Antibody variants against ribosomal silencing factor RsfS

The target is ribosomal silencing factor RsfS from Oscillospiraceae bacterium: MQTGAEERPEPLTGADPGTLANAIAHFLDGKKARDIRIINMKNKTDICDYMVLATGTSSTHVQTLGGEVEYQMSRRCVEPLHVEGRDNRNWLVLDYAHVLVHVFTKDTREFYNLEKLYAD

The starting antibody Fv, numbered sequentially along each chain, is: VH: QVQLQQSGPRLVRPSQTLSLTCAISGDSITTPEATWSWIRQSPSRGLEWLGRTYYNKEWFNDYAVSVKSRITVNPDTSRNQFTLQLNSVTPEDTALYYCARAEGLGGSPANYYFDYWGQGTLVTVSS VL: QSALTQPASVSGSPGQSITISCTGTSSDGRRYGSINWYQQHPDKAPKVLLYEVSKRPSGVSSRFSGSKSGNTASLTISGLQAEDQADYHCSSLHLFFRTVFGGGTKLTVL

Predicted structure:
């Protein structure tokens, strides 16, 4: 237990995609995202290895969740390659190369239904 | 049959707002899974998707980053139409503008393509 | 930045086969979902030719076929005919979200 100073966490540079996906899910949970799901995309598409899906309770919460993921990942030396939906208050996509992070409002998540599309 | 009929002015002066209307027949603007887009075409940029509106219990909009600060796409359920407003136009906004329908985004994004298009409106932005 | 790159023009003679490519950048190639193809005759709106890489809507000739390898999708037109002279556009959804079009390819039938 460190006292008096905040330590930087261990870097995630070079971490395998599954480790990355689990870390991101943990950060989302820490900010009370709902219905967090990790989908293994291997052998389903070549877009990514994992998708991490989460629901925010409001448009503001969606942006907060995305910001938290970016903050925690940046502290671990990992930046997203692309971000879509910063101006779309109902859906945010963070591209971490082999891991895609989707944060939606509930109605938008039900509309896109990515779980159904890629479920086995 | 779904038909999209466009209307609006063909000449707009720089710094003004470009406004176009797309009237829908043979379908409802609230049809589940359908999205309603504006797409433009110019020799220098080719086809360029600008934004969409769609209904799922409420209205949603998605806009291209290149125009997000200037664009609004508004549905009008009572008239079964949707509009494009593009603010603060410059000559670089001169293009052939299309409205278009696509299905699949919410259920089958792999099958998302524009199956119906309006007739096109050439808008010139010039002094 | 994320762009689909197509050759500006291709040409072929009647009866030949031609191929038009559509390539994402290396960083974006994996982030595009399925590739769609549109045919556009002069003064007409684009018309969907292929979707989901290789699927044909009803009424589209089997002379049109599609494939994808790595970051490159290909449209192949076999048995080239005069009416195939048109512009051809590829498109995709970037990150399931934003529609992106390629720059377009003008096909000339000699």
């Amino acid at each position: 237990m460190q006292t008096g100073a905040e330590e930087r966490p261990e870097p995630l540079t070079g971490a395998d995609p599954g480790t990355l996906a689990n870390a991101i899910a943990h950060f989302l949970d820490g900010k009370k995202a709902r219905d967090i799901r990790i989908i293994n995309m291997k052998n389903k598409t070549d877009i990514c290895d994992y998708m991490v899906l989460a629901t925010g309770t409001s448009s503001t919460h969606v942006q907060t969740l995305g910001g938290e993921v970016e903050y925690q990942m940046s502290r671990r030396c990992v930046e997203p390659l692309h971000v879509e939906g910063r101006d779309n208050r109902n859906w945010l996509v963070l591209d971490y190369a082999h891991v895609l992070v989707h944060v939606f409002t509930k109605d938008t998540r039900e509309f896109y239904n990515l779980e159904k599309l890629y479920a086995d | 049959q779904v038909q999209l009929q466009q209307s609006g002015p063909r000449l707009v002066r720089p710094s003004q707002t470009l406004s176009l209307t797309c009237a829908i027949s043979g379908d409802s603007i609230t049809t589940p899974e359908a999205t309603w887009s504006w797409i433009r075409q110019s020799p220098s940029r080719g086809l360029e998707w600008l934004g969409r509106t769609y209904y799922n219990k409420e209205w949603f909009n998605d806009y291209a980053v290149s125009v997000k600060s200037r664009i609004t796409v508004n549905p009008d359920t009572s008239r079964n139409q949707f509009t494009l407003q593009l603010n603060s136009v410059t000559p670089e906004d001169t293009a052939l503008y299309y409205c278009a329908r696509a299905e699949g985004l919410g259920g089958s994004p792999a099958n998302y393509y524009f199956d119906y298009w309006g007739q096109g409106t050439l808008v010139t932005v010039s002094s | 930045q994320s762009a689909l790159t197509q050759p500006a023009s291709v040409s072929g003679s009647p009866g030949q086969s031609i191929t038009i490519s559509c390539t994402g950048t290396s960083s974006d190639g994996r982030r595009y979902g399925s590739i769609n193809w549109y045919q556009q005759h002069p003064d007409k709106a684009p018309k969907v030719l292929l979707y989901e890489v290789s699927k044909r809507p009803s009424g589209v000739s089997s002379r049109f076929s599609g494939s994808k390898s790595g970051n490159t999708a290909s449209l192949t037109i076999s048995g080239l005919q005069a009416e195939d002279q048109a512009d051809y556009h590829c498109s995709s959804l970037h990150l399931f979200f934003r529609t992106v079009f390629g720059g377009g390819t003008k096909l000339t039938v000699l």

All structures and binding effects described here are computed, not measured.

Q: What does light L95V, in CDR-L3, do?

A: Predicted binding is about the same, and the starting design remains the parent sequence. Light L95 rests against target E84, V93 and L100. The variant cannot be placed reliably, so whether the shorter valine keeps these contacts is unknown.

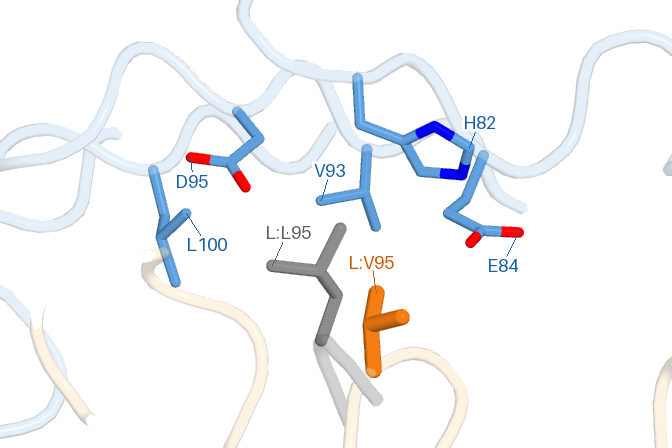
Light L95V is shown with the old side chain gray, the new one orange, and target H82, E84, V93, D95 and L100 blue. Throughout, dashed lines are the polar contacts of just the one model drawn; the description keeps to bonds found in a majority of the models.

Q: What about heavy E33V in CDR-H1 with light R31I in CDR-L1?

A: This design is predicted to bind about as tightly, and neither mutation is kept. Heavy E33 only grazed target F111. Light I31 gives up the arginine's salt bridge to target D95 and its hydrogen bonds to the I47 and A97 backbones. The pose shifts and light R30 takes over those bonds, which may explain the tolerance.

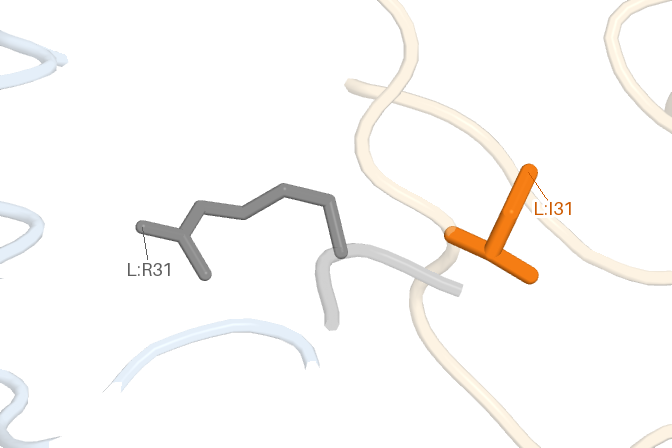
Light R31I is shown with the old binder laid onto the new pose and no target residue close enough to draw.

Q: How does heavy L105E fare with light R31T, L95F and F96E?

A: The design is predicted to bind more weakly and is dropped. Its pose is uncertain. In the parent sequence, heavy L105 meets target Y112, and light F96 sits among target I47, M51, W91, H102 and Y118. Glutamate probably suits neither largely nonpolar site, though no mutation is tested separately.

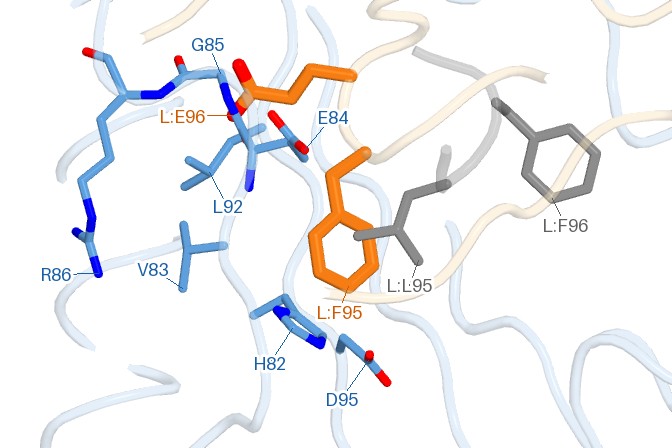
Light F96E and L95F are laid onto the earlier pose, near target H82, E84, R86 and D95.

Q: What follows from heavy N61L and G106I with light R30E and F96V?

A: Weaker binding is predicted, so the parent sequence stands. No dependable structure emerges. Light R30E reverses a charge that paired with target D49, and light F96V removes a well-surrounded ring. Either could matter, as could the heavy mutations at positions that only brushed the target.

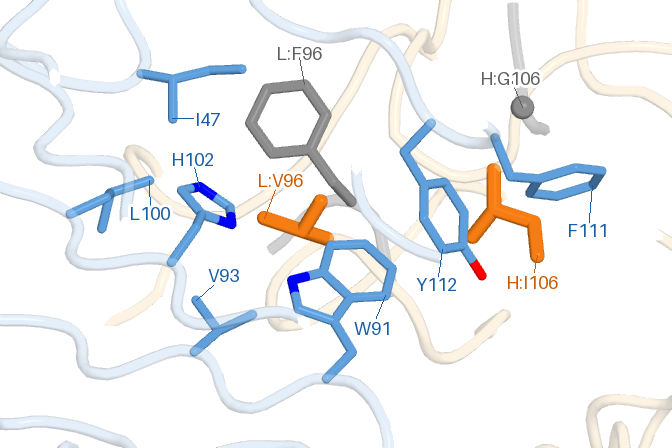
Light F96V and heavy G106I are laid onto the earlier pose, near target I47, W91, H102, F111 and Y112.

Q: What happens with light F96Y alone?

A: It is predicted to bind much more tightly and becomes the parent sequence. Tyrosine keeps the ring's contacts, adds target L100 and L114, and hydrogen-bonds to target Y118. CDR-H3 also rearranges: heavy S108 bonds to the target Y112 backbone, while heavy L105 leaves that residue. The gain may reflect fuller packing, the new bonds or both.

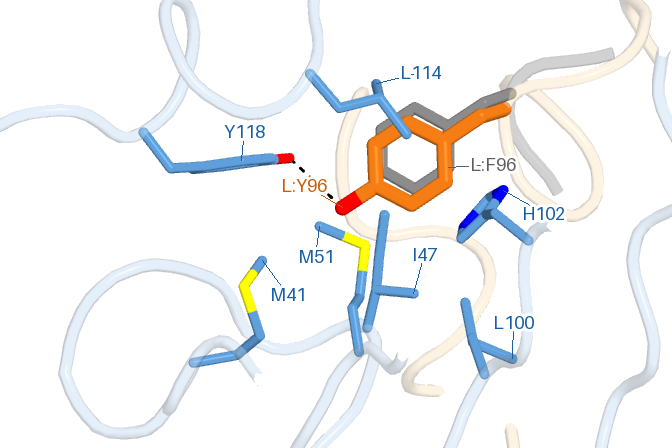
Light F96Y is shown among target I47, M51, L100, H102, L114 and Y118.

Q: How do light L95M and F97T, on either side of that tyrosine, fare?

A: The pair is predicted to bind more weakly and is set aside. Methionine keeps most of the leucine's neighbors but loses target L100. Threonine retains target W91 but not E84, G85 or N88. Light H94 also loses its hydrogen bond to target E84, suggesting a looser fit for CDR-L3.

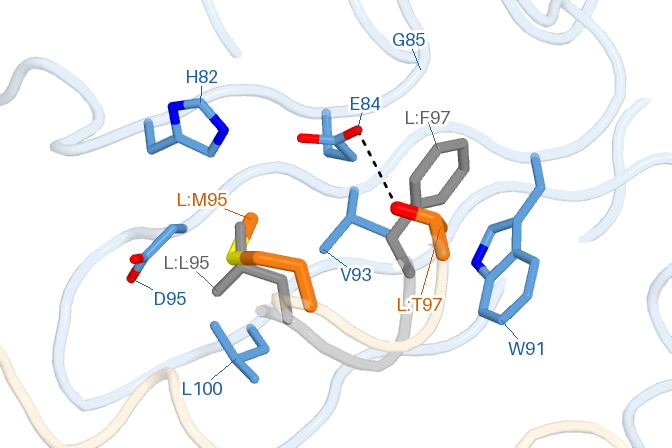
Light L95M and F97T are shown with target H82, E84, W91, V93 and L100.

Q: What about heavy R52Y in CDR-H2 with heavy P109E in CDR-H3?

A: Predicted binding is much weaker, and neither is kept. Heavy P109 lay against target F111 and Y112, while heavy R52 skimmed W91 and Y112. A carboxylate may be unwelcome beside those rings, but without a trustworthy pose the cause stays open.

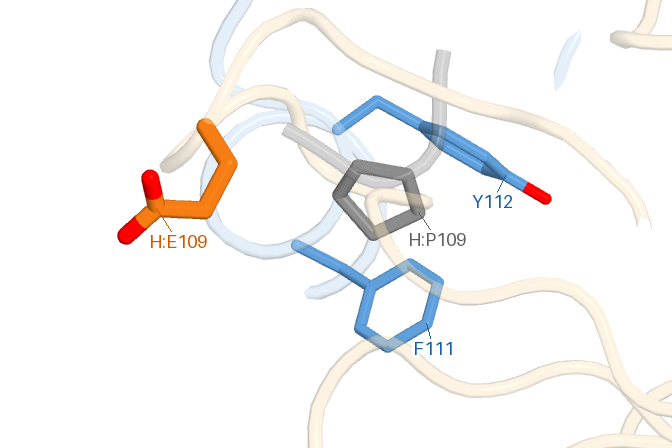
Heavy P109E is laid onto the earlier pose beside target F111 and Y112.

Q: What does light F97T do by itself?

A: Predicted binding hardly changes, and the parent sequence stays. Threonine again touches only target W91, so the phenylalanine's wider contacts seem dispensable. This points to light L95M as the liability in the earlier pair, at least alongside threonine.

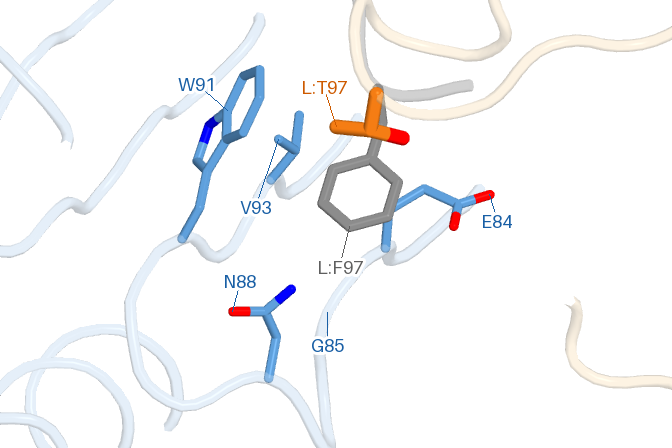
Light F97T is shown with target E84, G85, N88, W91 and V93.

Q: What comes of heavy A110L and F114I with light H94I and Y96F?

A: This design is predicted to bind much more weakly and is dropped. Heavy L110 extends beyond target Y112 to W91 and L114, while light F96 retains only target L100 and H102, so the leucine may crowd the ring out. Light I94 also loses the histidine's hold on target H82 and E84. Heavy position 114 makes no lasting contact either way.

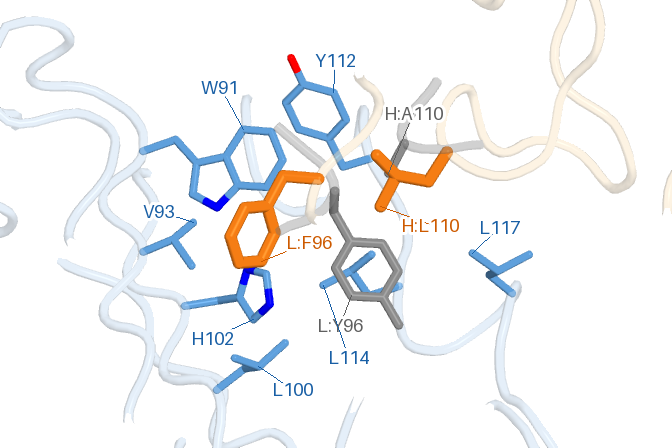
Light Y96F and heavy A110L are shown with target W91, L100, H102, Y112 and L114.

Q: How does heavy G107P fare with light G33T, F97L and R98G?

A: Much weaker binding is predicted, leaving the parent sequence unchanged. Light R98G removes a salt bridge to target E84, and replacing glycines in CDR-H3 and CDR-L1 may strain those loops. The pose is unresolved, so the contacts cannot settle the cause.

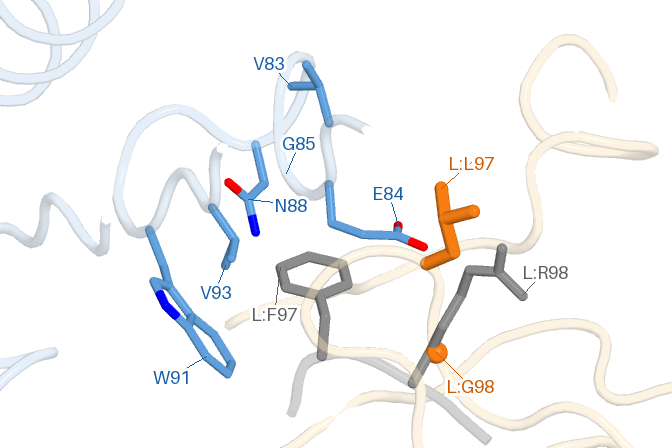
Light F97L and R98G are laid onto the earlier pose, near target E84, G85, N88 and W91.

Q: What about heavy N56F, in CDR-H2, with light H94I?

A: The design is predicted to bind much more weakly and is not kept. Heavy F56 leans on target D107, E110 and F111 but lacks the asparagine's hydrogen bond to the D107 backbone. Light I94 likewise cannot hydrogen-bond to target E84. Nonpolar bulk appears a poor substitute at one or both sites.

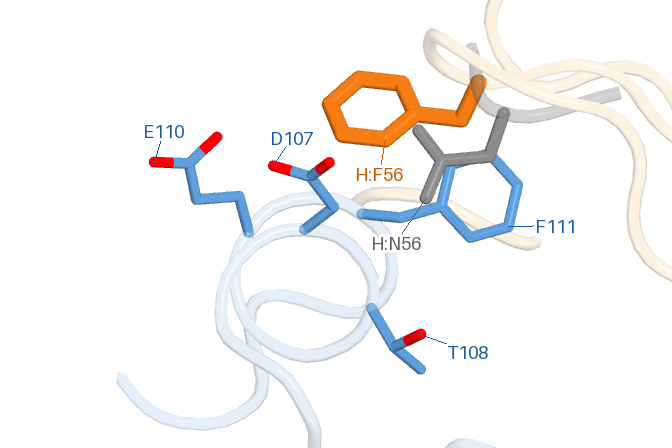
Heavy N56F is shown with target D107, T108, E110 and F111.

Q: What do heavy R52S and P109G do together?

A: They give a design predicted to bind much more weakly, and both are dropped. No reliable pose is found. Both side chains shrink near target Y112, and glycine may also slacken CDR-H3, but their effects cannot be separated.

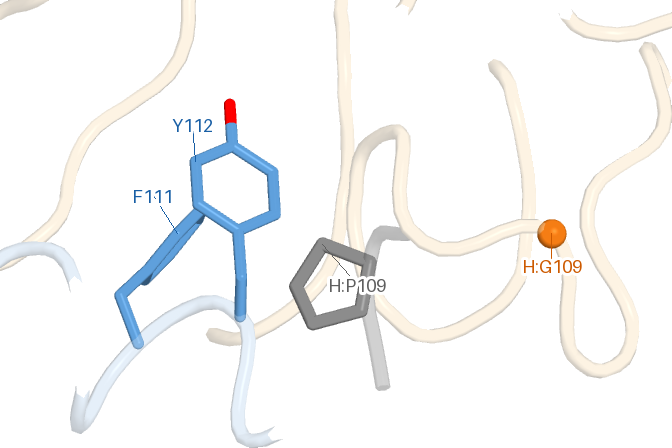
Heavy P109G is laid onto the earlier pose beside target F111 and Y112.

Q: What happens with heavy P109F alone?

A: It is predicted to bind much more weakly, so the parent sequence holds. The pose shifts, and the new ring meets target L117 instead of F111 and Y112. Light F97 now contacts target Y112, and heavy D62 loses its hydrogen bond to target N88. In this setting, the larger residue apparently does not fit the old arrangement.

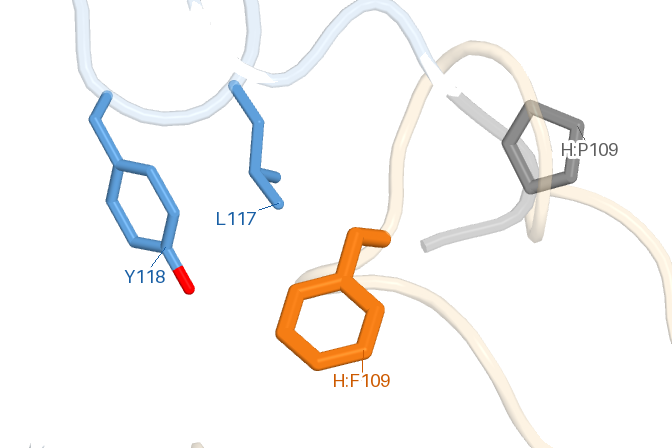
Heavy P109F is shown near target L117 and Y118, with the old binder laid onto the new pose.

Q: What happens when heavy P109F is paired with light F97T?

A: This design is predicted to bind more tightly and becomes the parent sequence. Heavy F109 lies against target F111 and Y112 and forms a backbone-to-backbone hydrogen bond with Y112. Heavy R52 and G107 gain bonds to target Y112 and N113, respectively, while light T97 keeps target W91. Neither mutation helps alone, so the smaller threonine plausibly makes room for the new ring.

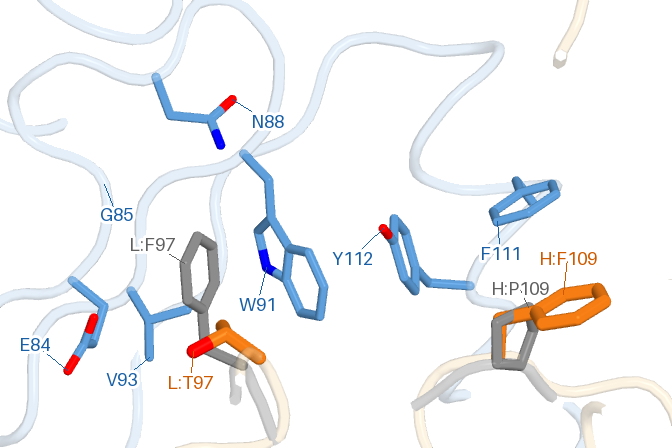
Light F97T and heavy P109F are shown with target E84, W91, F111 and Y112.

Q: What comes of heavy F60Y, G106Q and N111L with light Y96F?

A: Tighter binding is predicted, and all four enter the parent sequence. Heavy Q106 reaches target L117, which heavy L111 contacts as the asparagine did, perhaps with a better nonpolar match. Heavy Y60 stays on target N90. Light F96 loses the hydrogen bond to target Y118 but keeps its packing and adds H102. The hydroxyl thus seems dispensable here, though no single mutation can take the credit.

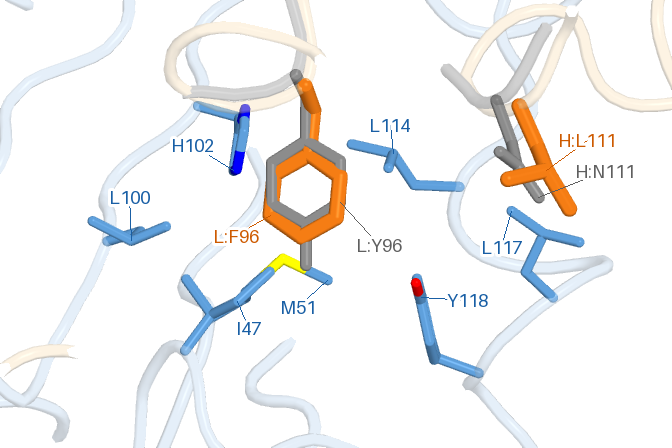
Light Y96F and heavy N111L are shown with target I47, M51, H102, L114, L117 and Y118.

Q: How does heavy R52Q fare with light D28K, R30K and F96L?

A: The design is predicted to bind much more weakly and is set aside. Heavy Q52 loses the hydrogen bond to target Y112, light K30 lacks the salt bridge to target D95, and light L96 reaches only target I47 and M51. Packing by light K28 on target L81 and A97 apparently cannot offset these losses.

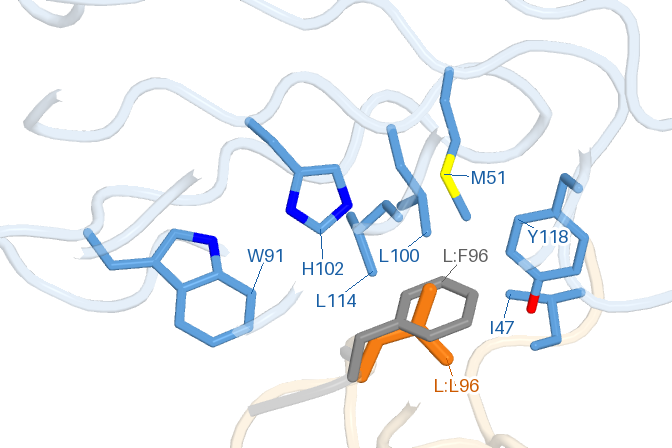
Light F96L is shown with target I47, M51, W91, L100, H102, L114 and Y118.

Q: What does light R98Y, in CDR-L3, do?

A: Predicted binding is essentially unchanged, and the arginine stays. Tyrosine gives up the salt bridge and only grazes target E84, while light R30 gains a hydrogen bond to target H82. Either the bridge contributes little or the new contact compensates.

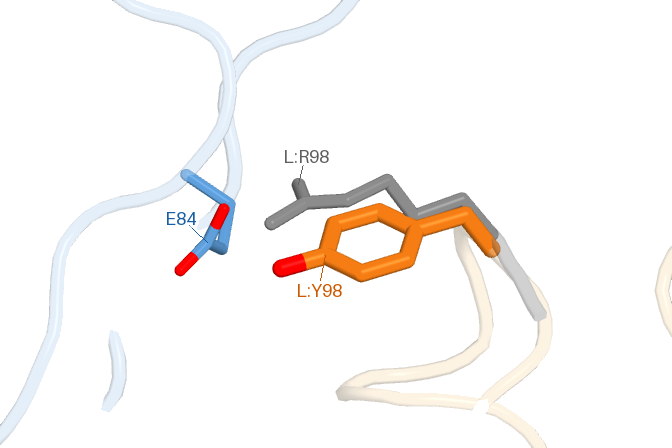
Light R98Y is shown beside target E84.

The best design overall, predicted to bind much more tightly than the start, is: VH: QVQLQQSGPRLVRPSQTLSLTCAISGDSITTPEATWSWIRQSPSRGLEWLGRTYYNKEWYNDYAVSVKSRITVNPDTSRNQFTLQLNSVTPEDTALYYCARAEGLQGSFALYYFDYWGQGTLVTVSS VL: QSALTQPASVSGSPGQSITISCTGTSSDGRRYGSINWYQQHPDKAPKVLLYEVSKRPSGVSSRFSGSKSGNTASLTISGLQAEDQADYHCSSLHLFTRTVFGGGTKLTVL

It carries heavy F60Y, G106Q, P109F and N111L with light F97T, and light position 96 is back to phenylalanine. Its interface is modelled with confidence.

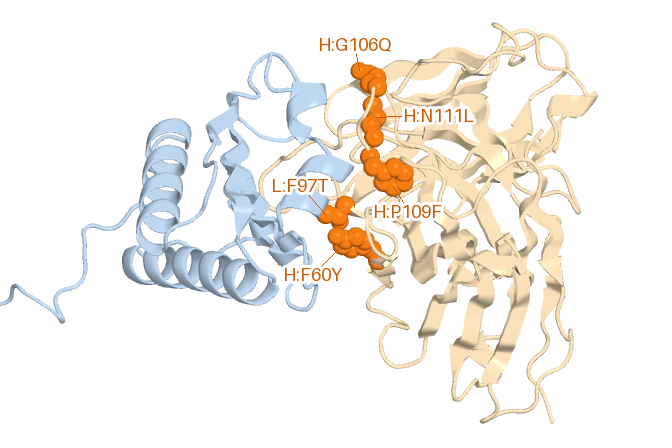
The final complex is shown with the target pale blue, the binder pale orange, and side chains that differ from the start as orange spheres.

On the light chain, the predictions favor phenylalanine or tyrosine at position 96, filling the largely nonpolar site lined by target I47, M51, W91, L100, H102, L114 and Y118. Beside it, light H94 hydrogen-bonds to target H82 and E84, and light L95 covers the target's strands. An arginine in CDR-L1 pairs with target D95, while light R98 tolerates tyrosine.

On the heavy chain, they favor a CDR-H3 that packs against target F111, Y112 and L117 and makes backbone hydrogen bonds with Y112 and N113. Phenylalanine suits heavy position 109 when light position 97 is the small threonine. Polar residues surround this patch, with heavy R52, Y54 and D62 bonding to target Y112, and heavy N56 and K57 to target D107.

The predictions disfavor phenylalanine at both heavy 109 and light 97. Less certainly, because the evidence comes from combined mutations, they argue against a nonaromatic residue at light 96, isoleucine at light 94, methionine at light 95, glutamate or glycine at heavy 109, and replacing heavy R52.